# Fitting an antibody Fv to an archaeal AMMECR1 domain

This site on an archaeal AMMECR1 domain-containing protein posed a mixed chemical problem: aromatic and aliphatic side chains lay among glutamates, lysines and an arginine. A binder had to cover the nonpolar surface without stripping water from charges it could not pair.

Target sequence: MSDTKEYPSQIKVGRDGLIVKHGFNSGLLLPQVPVEYRWTEEEFLGYTCEKAGLPKDCWRDKETQVQKFEGIVFKEETPKGKVVRE

Starting Fv: VH: QVQLQQSGPRLVRPSQTLSLTCAISGDSVSKLLLGWSWIRQSPSRGLEWLGRTILGSRQVNDYAVSVKSRITVNPDTSRNQFTLQLNSVTPEDTALYYCARKGIDTDYYYNAFSYWGQGTLVTVSS VL: QSALTQPASVSGSPGQSITISCTGTSSIPDRYFVVSWYQQHPDKAPKVLLYEVNKRASGVSSRFSGSKSGNTASLTISGLQAEDQADYHCSSSADDYTWVFGGGTKLTVL

Folding the sequences together gives this model.
Amino acid sequence: MSDTKEYPSQIKVGRDGLIVKHGFNSGLLLPQVPVEYRWTEEEFLGYTCEKAGLPKDCWRDKETQVQKFEGIVFKEETPKGKVVRE
Amino acid sequence: QVQLQQSGPRLVRPSQTLSLTCAISGDSVSKLLLGWSWIRQSPSRGLEWLGRTILGSRQVNDYAVSVKSRITVNPDTSRNQFTLQLNSVTPEDTALYYCARKGIDTDYYYNAFSYWGQGTLVTVSS
Amino acid sequence: QSALTQPASVSGSPGQSITISCTGTSSIPDRYFVVSWYQQHPDKAPKVLLYEVNKRASGVSSRFSGSKSGNTASLTISGLQAEDQADYHCSSSADDYTWVFGGGTKLTVL
């Protein structure tokens, strides 16, 4: 795991989807979501936290798990792309 | 339950602006992961997506190339509605106009127009 | 500008299965060819049947199913009934920010 301040540079809007988990809270946003919204990578992280029911800055907390994945999701909650933990 | 209710004039003269309103109940125009679209239908062109607004912390709009120089779609959070303005209309703009909700994420019928208004037939004629 | 091609009409008898195709151009990237299907009875707004190619919207009969192969999506209606007589439309993303509909297919139940 890299330093959390480096997370925005390690993800790419248009390539990556995000999964955020902290305790019992989790949330997932697909790769096309930040594209449609024209979000920056930092905004994408923040809104994925909100999807999980967490504050927008939760990704800065070292106890928060942030994962990225690529590709099209055909099955409900199982991505078909590469999934990496951040 | 989500319902979209349309209103607006049914006759518009050429060169004027077509204005329609779509009122939302059972949902919010500002709800994250939802987009709000206008779609029209005519015998010659079938269903034609015109444009949308997405309202989060800021407004994002997207428009079809065929109308982008003439169209504006705006949300109104205080009245929980969104509007269509189409400027400089011609008889070619005569159509049945629909508003519709589109899901942006897996929670809302991803990439599908899940709820539609009742339709408003707009005639552009002298 | 993507286009989606559907047959203008199809017909079938009660109890039969029919399939309606929706074909995109070969230049559409796979991520944009995620198809949704709509049923439209006369004088009514379209109603969503399927999304994400093969997922049924709430309340839609299991007689409606969807599939995709290459740049062609298909809606299959099994056990055809009189009330299935309607227009059917497909839709997909044209690019990251815009959407298109097919020309529509009129289904006649004989």

Numbering is sequential along each chain. Antibody residues are marked VH or VL, and unmarked residues belong to the target. All structures and outcomes here were predicted rather than measured, so real binding may differ.

Initially, VH L32, VH I54 and VH I104 surrounded Y37 on a target helix. VH R52 and VH K102 formed salt bridges with neighbouring E36, while VH D105 and VH D107 paired with K51. Each round applied script-chosen replacements to the best design so far.

## Round 1: VH D105L

Predicted affinity was far lower with VH D105L. This CDR-H3 position traded its salt bridge with K51 for packing against Q32, and as the antibody shifted, VH K102 lost E36. The new nonpolar contact apparently could not repay the lost charge pairs.

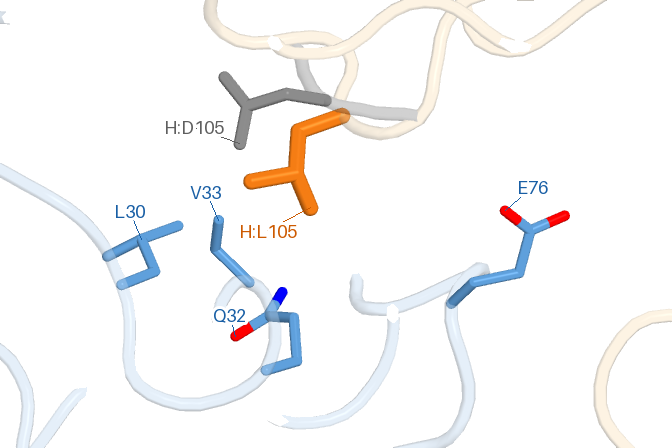
VH D105L is shown near L30, Q32, V33 and E76, with the old side chain gray, the new one orange and target residues blue. Dashes in these pictures mark polar contacts in a single prediction; only those that persist from model to model count as bonds in the text.

## Round 2: VH L55Y

VH L55Y left predicted binding essentially unchanged. The CDR-H2 leucine had no lasting contact and the tyrosine only grazed Y37, probably burying too little surface to matter. The starting design was kept.

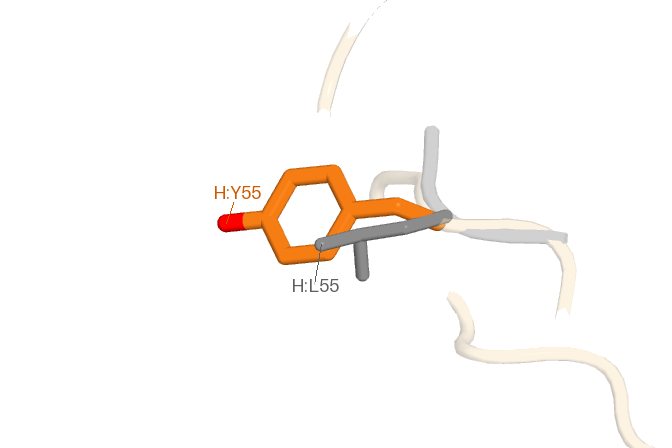
VH L55Y is shown with no target residue close enough to draw.

## Round 3: VH L32Y + VH L33S + VH T106F

The calculation disfavored VH L32Y + VH L33S + VH T106F. In CDR-H1, the tyrosine kept Y47 but exchanged Y37 for W39, while the serine lost packing on L29 and K51 and a backbone hydrogen bond to Y37. The CDR-H3 phenylalanine gave up threonine's contact with L30. The shifted pose also separated VH D107 from K51 and VH Y110 from Q32, and no single replacement could be blamed.

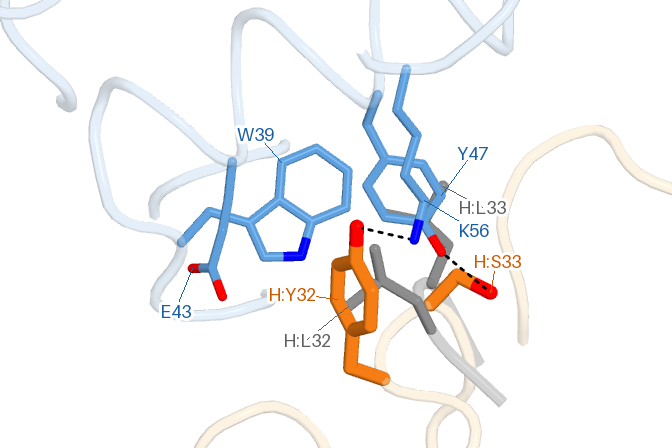
VH L32Y and VH L33S are shown with W39, E43, Y47 and K56.

## Round 4: VH I104L

Predicted binding improved with VH I104L, which was carried forward. In CDR-H3, isoleucine had touched V33, E36 and Y37, whereas leucine packed only against Y37. The contacts did not explain the gain, though moving the side chain's branch away from the backbone may have eased the fit.

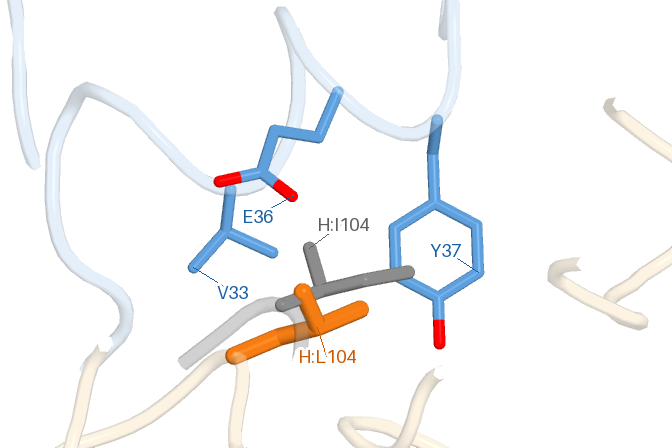
VH I104L is shown beside V33, E36 and Y37.

## Round 5: VH K102G + VL D96P

VH K102G + VL D96P was predicted to destabilize the complex. Glycine removed a CDR-H3 salt bridge to E36, and the CDR-L3 proline merely brushed V35 and E36 where aspartate had rested against V35. The pose moved, taking VL W99 off E36 and VH Y110 off L30, its partner since round 4. Poorer compensation of E36 was a plausible cause, although proline's rigidity may have contributed.

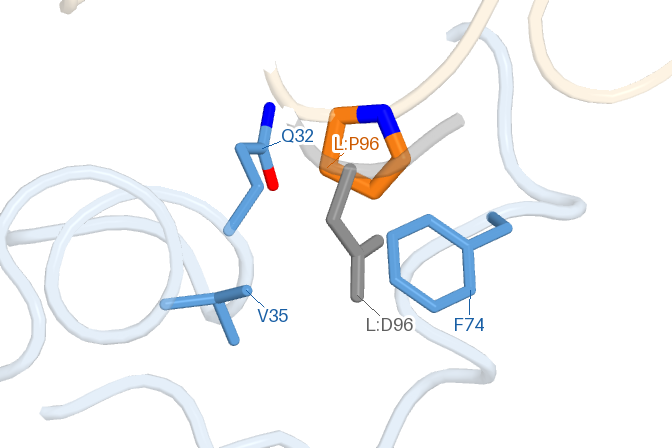
VL D96P is shown with Q32, V35 and F74.

## Round 6: VH Y110D + VL E52R

With VH Y110D + VL E52R, predicted binding was greatly reduced. The CDR-H3 tyrosine had covered L30, while the CDR-L2 glutamate had no stable contact. The variant could not be placed reliably on the target, so its contacts were unknown. A carboxylate would be a poor neighbour for leucine, but either replacement could have been responsible.

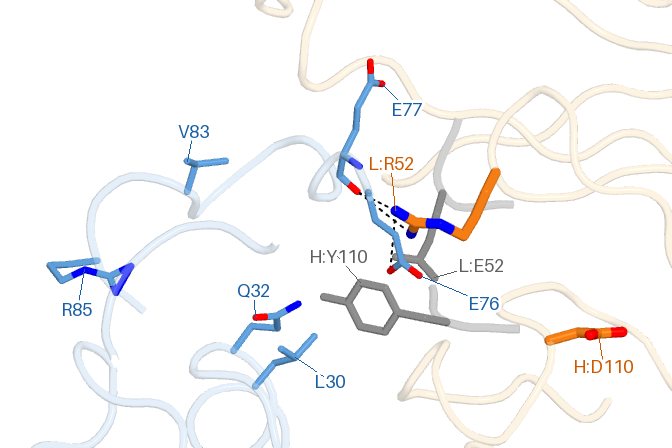
VH Y110D and VL E52R are shown with L30, Q32, E76, E77, V83 and R85.

## Round 7: VH L33Q + VL N54G

VH L33Q + VL N54G lowered predicted affinity. Glutamine preserved the CDR-H1 backbone hydrogen bond to Y37 but lost leucine's packing against L29 and K51. The CDR-L2 position stayed clear of the target, making lost hydrophobic contact the likelier, though unproven, explanation.

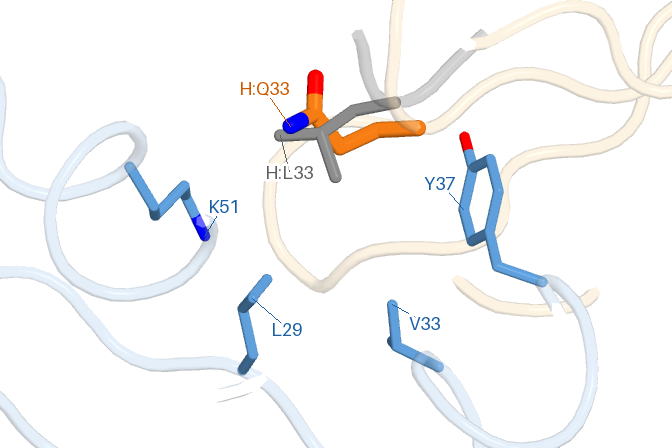
VH L33Q is shown among L29, V33, Y37 and K51.

## Round 8: VH D105G + VH Y110A

Predicted binding was reduced by VH D105G + VH Y110A, both in CDR-H3. Glycine lost the K51 salt bridge and only skimmed Q32 and V33, while alanine no longer reached L30. As in round 1, the pose shifted and VH K102 parted from E36, suggesting that the aspartate also helped position the loop.

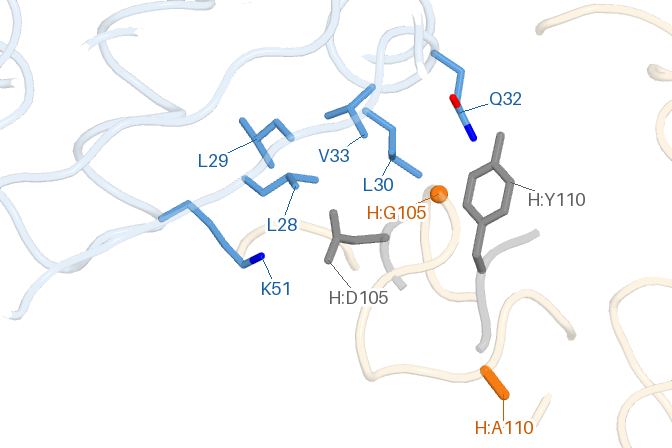
VH D105G and VH Y110A are shown with L28, L29, L30, Q32, V33 and K51.

## Round 9: VH L34G

VH L34G was disfavored by the calculation. The CDR-H1 leucine had hardly touched Y37, whereas glycine made a backbone hydrogen bond to it, and the altered pose brought VL V34 against F74. These gains did not explain the result; glycine may have left the loop less well supported.

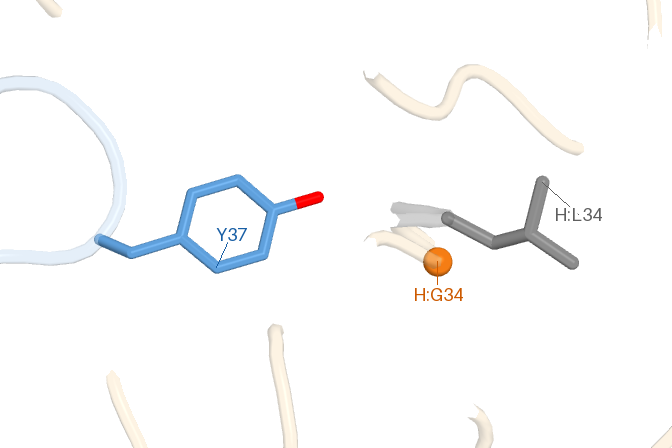
VH L34G is shown next to Y37.

## Round 10: VH L33M + VL D30L

Predicted affinity stayed about level with VH L33M + VL D30L, and neither was kept. Methionine retained L29 and the Y37 backbone hydrogen bond, exchanging K51 for V33. The CDR-L1 position remained out of contact, though a shift brought VH I54 onto E36 and VL Y32 onto K75. Unlike serine or glutamine, methionine seemed hydrophobic enough to stand in for leucine.

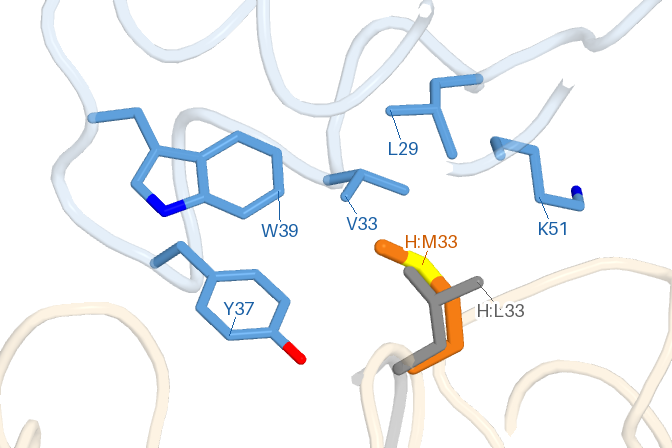
VH L33M is shown with L29, V33, Y37, W39 and K51.

## Round 11: VH I54M + VH L55Y + VL S93K

VH I54M + VH L55Y + VL S93K was predicted to stabilize the complex, and all three were carried forward. The CDR-H2 methionine covered E36 as well as Y37, while the adjacent tyrosine stayed off the target. In CDR-L3, lysine formed a salt bridge with E36 where serine had made no contact, and VH L104 also reached E36 in the adjusted pose. Enclosing that glutamate while pairing its charge probably helped, but the contributions were not separated.

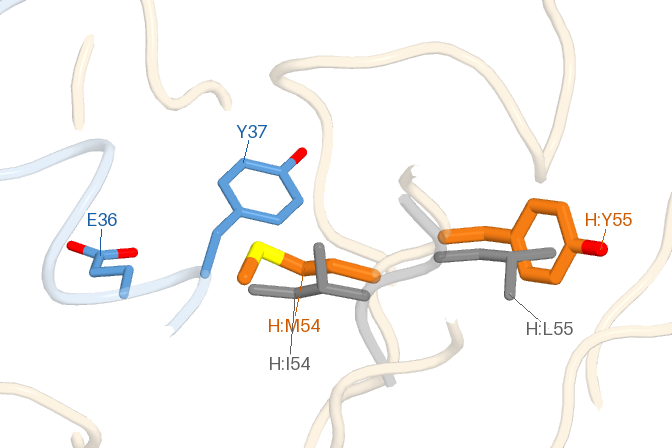
VH I54M and VH L55Y are shown with E36 and Y37.

## Round 12: VL N54S

VL N54S made no appreciable difference to predicted binding and was dropped. Neither small polar residue at this CDR-L2 position engaged the target.

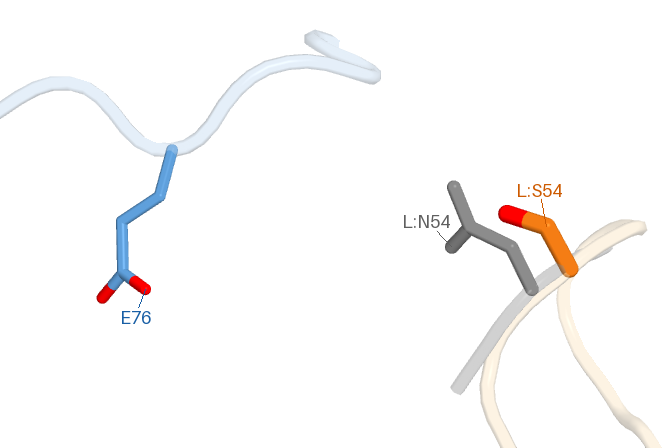
VL N54S is shown near E76.

## Round 13: VL E52I

The calculation strongly disfavored VL E52I. The CDR-L2 glutamate had no persistent contact, and isoleucine only grazed L30 and I72, yet the interface rearranged. VH L32 lost Y37 and W39, VH L33 moved from L29 to W39 and Y47, and VH R58 approached the like-charged R38. Together with round 6, this suggested that the glutamate supported the pose indirectly.

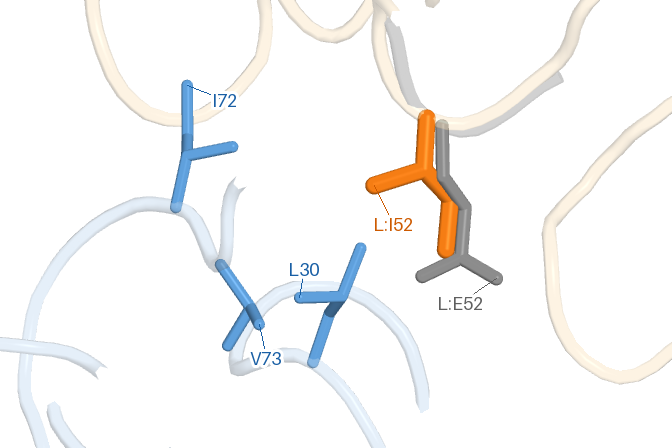
VL E52I is shown with L30, I72 and V73.

## Round 14: VH Y110R

Predicted binding was roughly unchanged by VH Y110R, so tyrosine stayed. Arginine still lay against L30, and VH R52 was no longer close to R38. The arginine's long hydrocarbon stem could presumably cover a leucine much as the ring had.

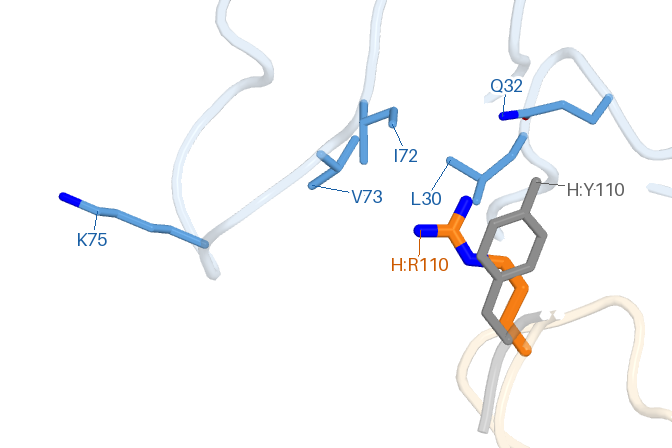
VH Y110R is shown with L30, Q32, I72, V73 and K75.

## Round 15: VH L34M + VL K55L

VH L34M + VL K55L was about neutral in the calculation and was not retained. Methionine touched Y37 as lightly as leucine had, perhaps preserving loop support that glycine could not give. The CDR-L2 leucine gained packing on F74 where lysine had no regular contact, without evident net benefit.

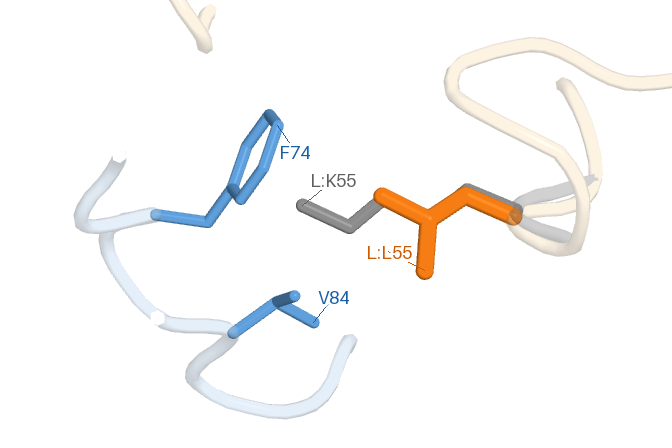
VL K55L is shown beside F74 and V84.

## Round 16: VH M54L + VL Y97F

With VH M54L + VL Y97F, predicted affinity held steady, and the best design so far stood. The CDR-H2 leucine kept E36 and Y37, and the CDR-L3 phenylalanine kept V35, E36 and R38. Nonpolar bulk seemed to matter more than the sulfur or the hydroxyl.

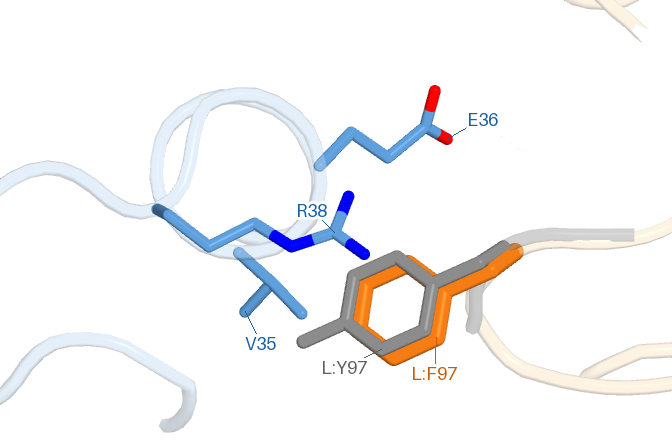
VL Y97F is shown with V35, E36 and R38.

## Round 17: VH Q59W + VH T106S

Predicted affinity was higher with VH Q59W + VH T106S, and both were carried forward. Neither glutamine nor tryptophan in CDR-H2 held a target contact, and the CDR-H3 serine lost threonine's faint touch on L30. Nearby, VH G56 gained a backbone hydrogen bond to W39, while VH R58 lost its hydrogen bond to the R38 backbone. CDR-H2 may have settled differently, but neither replacement was tested alone.

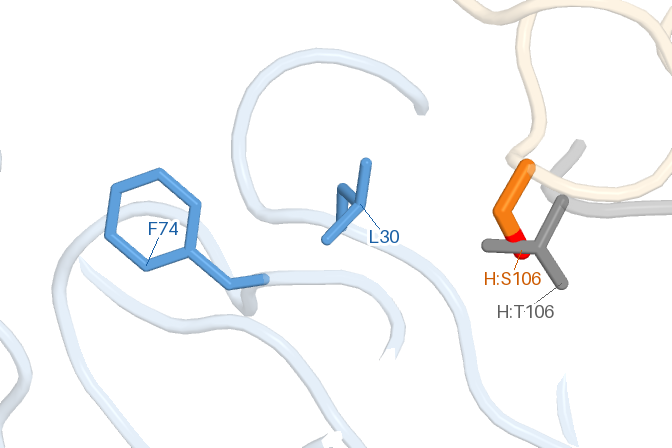
VH T106S is shown with L30 and F74.

## Round 18: VL R31E

VL R31E left predicted binding much the same and was not adopted. This CDR-L1 position stayed off the target with either charge. VH S57 gained a hydrogen bond to E43 and VL V34 met F74, without a clear advantage.

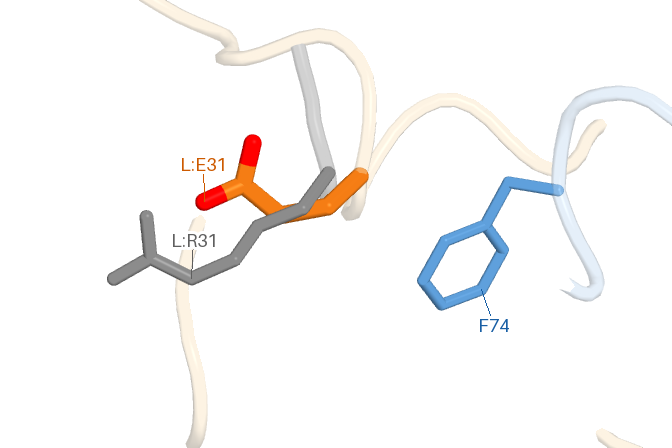
VL R31E is shown near F74.

## What this target wants from a binder

The best design overall came from round 17 and carried VH I54M + VH L55Y + VH Q59W + VH I104L + VH T106S + VL S93K. Its predicted affinity was far higher than the starting design's, and its interface was modelled with confidence.

Final Fv: VH: QVQLQQSGPRLVRPSQTLSLTCAISGDSVSKLLLGWSWIRQSPSRGLEWLGRTMYGSRWVNDYAVSVKSRITVNPDTSRNQFTLQLNSVTPEDTALYYCARKGLDSDYYYNAFSYWGQGTLVTVSS VL: QSALTQPASVSGSPGQSITISCTGTSSIPDRYFVVSWYQQHPDKAPKVLLYEVNKRASGVSSRFSGSKSGNTASLTISGLQAEDQADYHCSSKADDYTWVFGGGTKLTVL

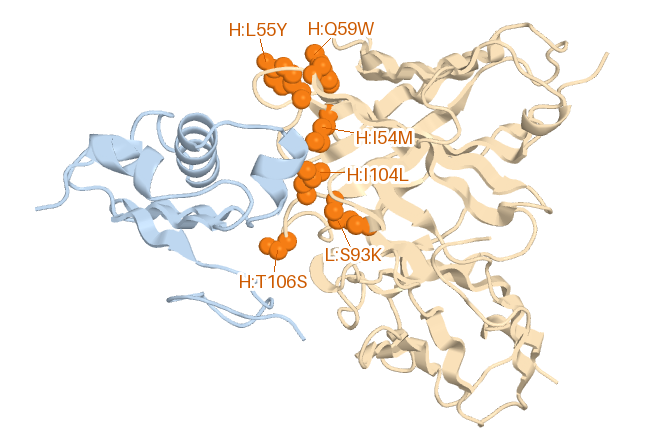
The final complex is shown with the target pale blue, the binder pale orange and side chains that differ from the start as orange spheres.

The predictions favored a nonpolar collar around V35, E36 and Y37: leucine at VH 104, methionine or leucine at VH 54, an aromatic ring at VL 97, and VL W99. Beside it, they favored leucine or methionine at VH 33 against L29, and a large side chain such as tyrosine or arginine at VH 110 over L30. VH L32 covered W39 and Y47.

They also favored matched charges, with VH R52, VH K102 and VL K93 around E36, and VH D105 opposite K51. VH D62 paired with R38 and VH R58 with E43, although neither was varied.

The calculations argued against removing the charge at VH 105 or VL 52 and against glycine at VH 34. Combinations that removed VH K102 or made VH 33 polar also fared poorly, and extra contact with F74 brought no clear gain. A residue with little direct contact was therefore not necessarily free to change.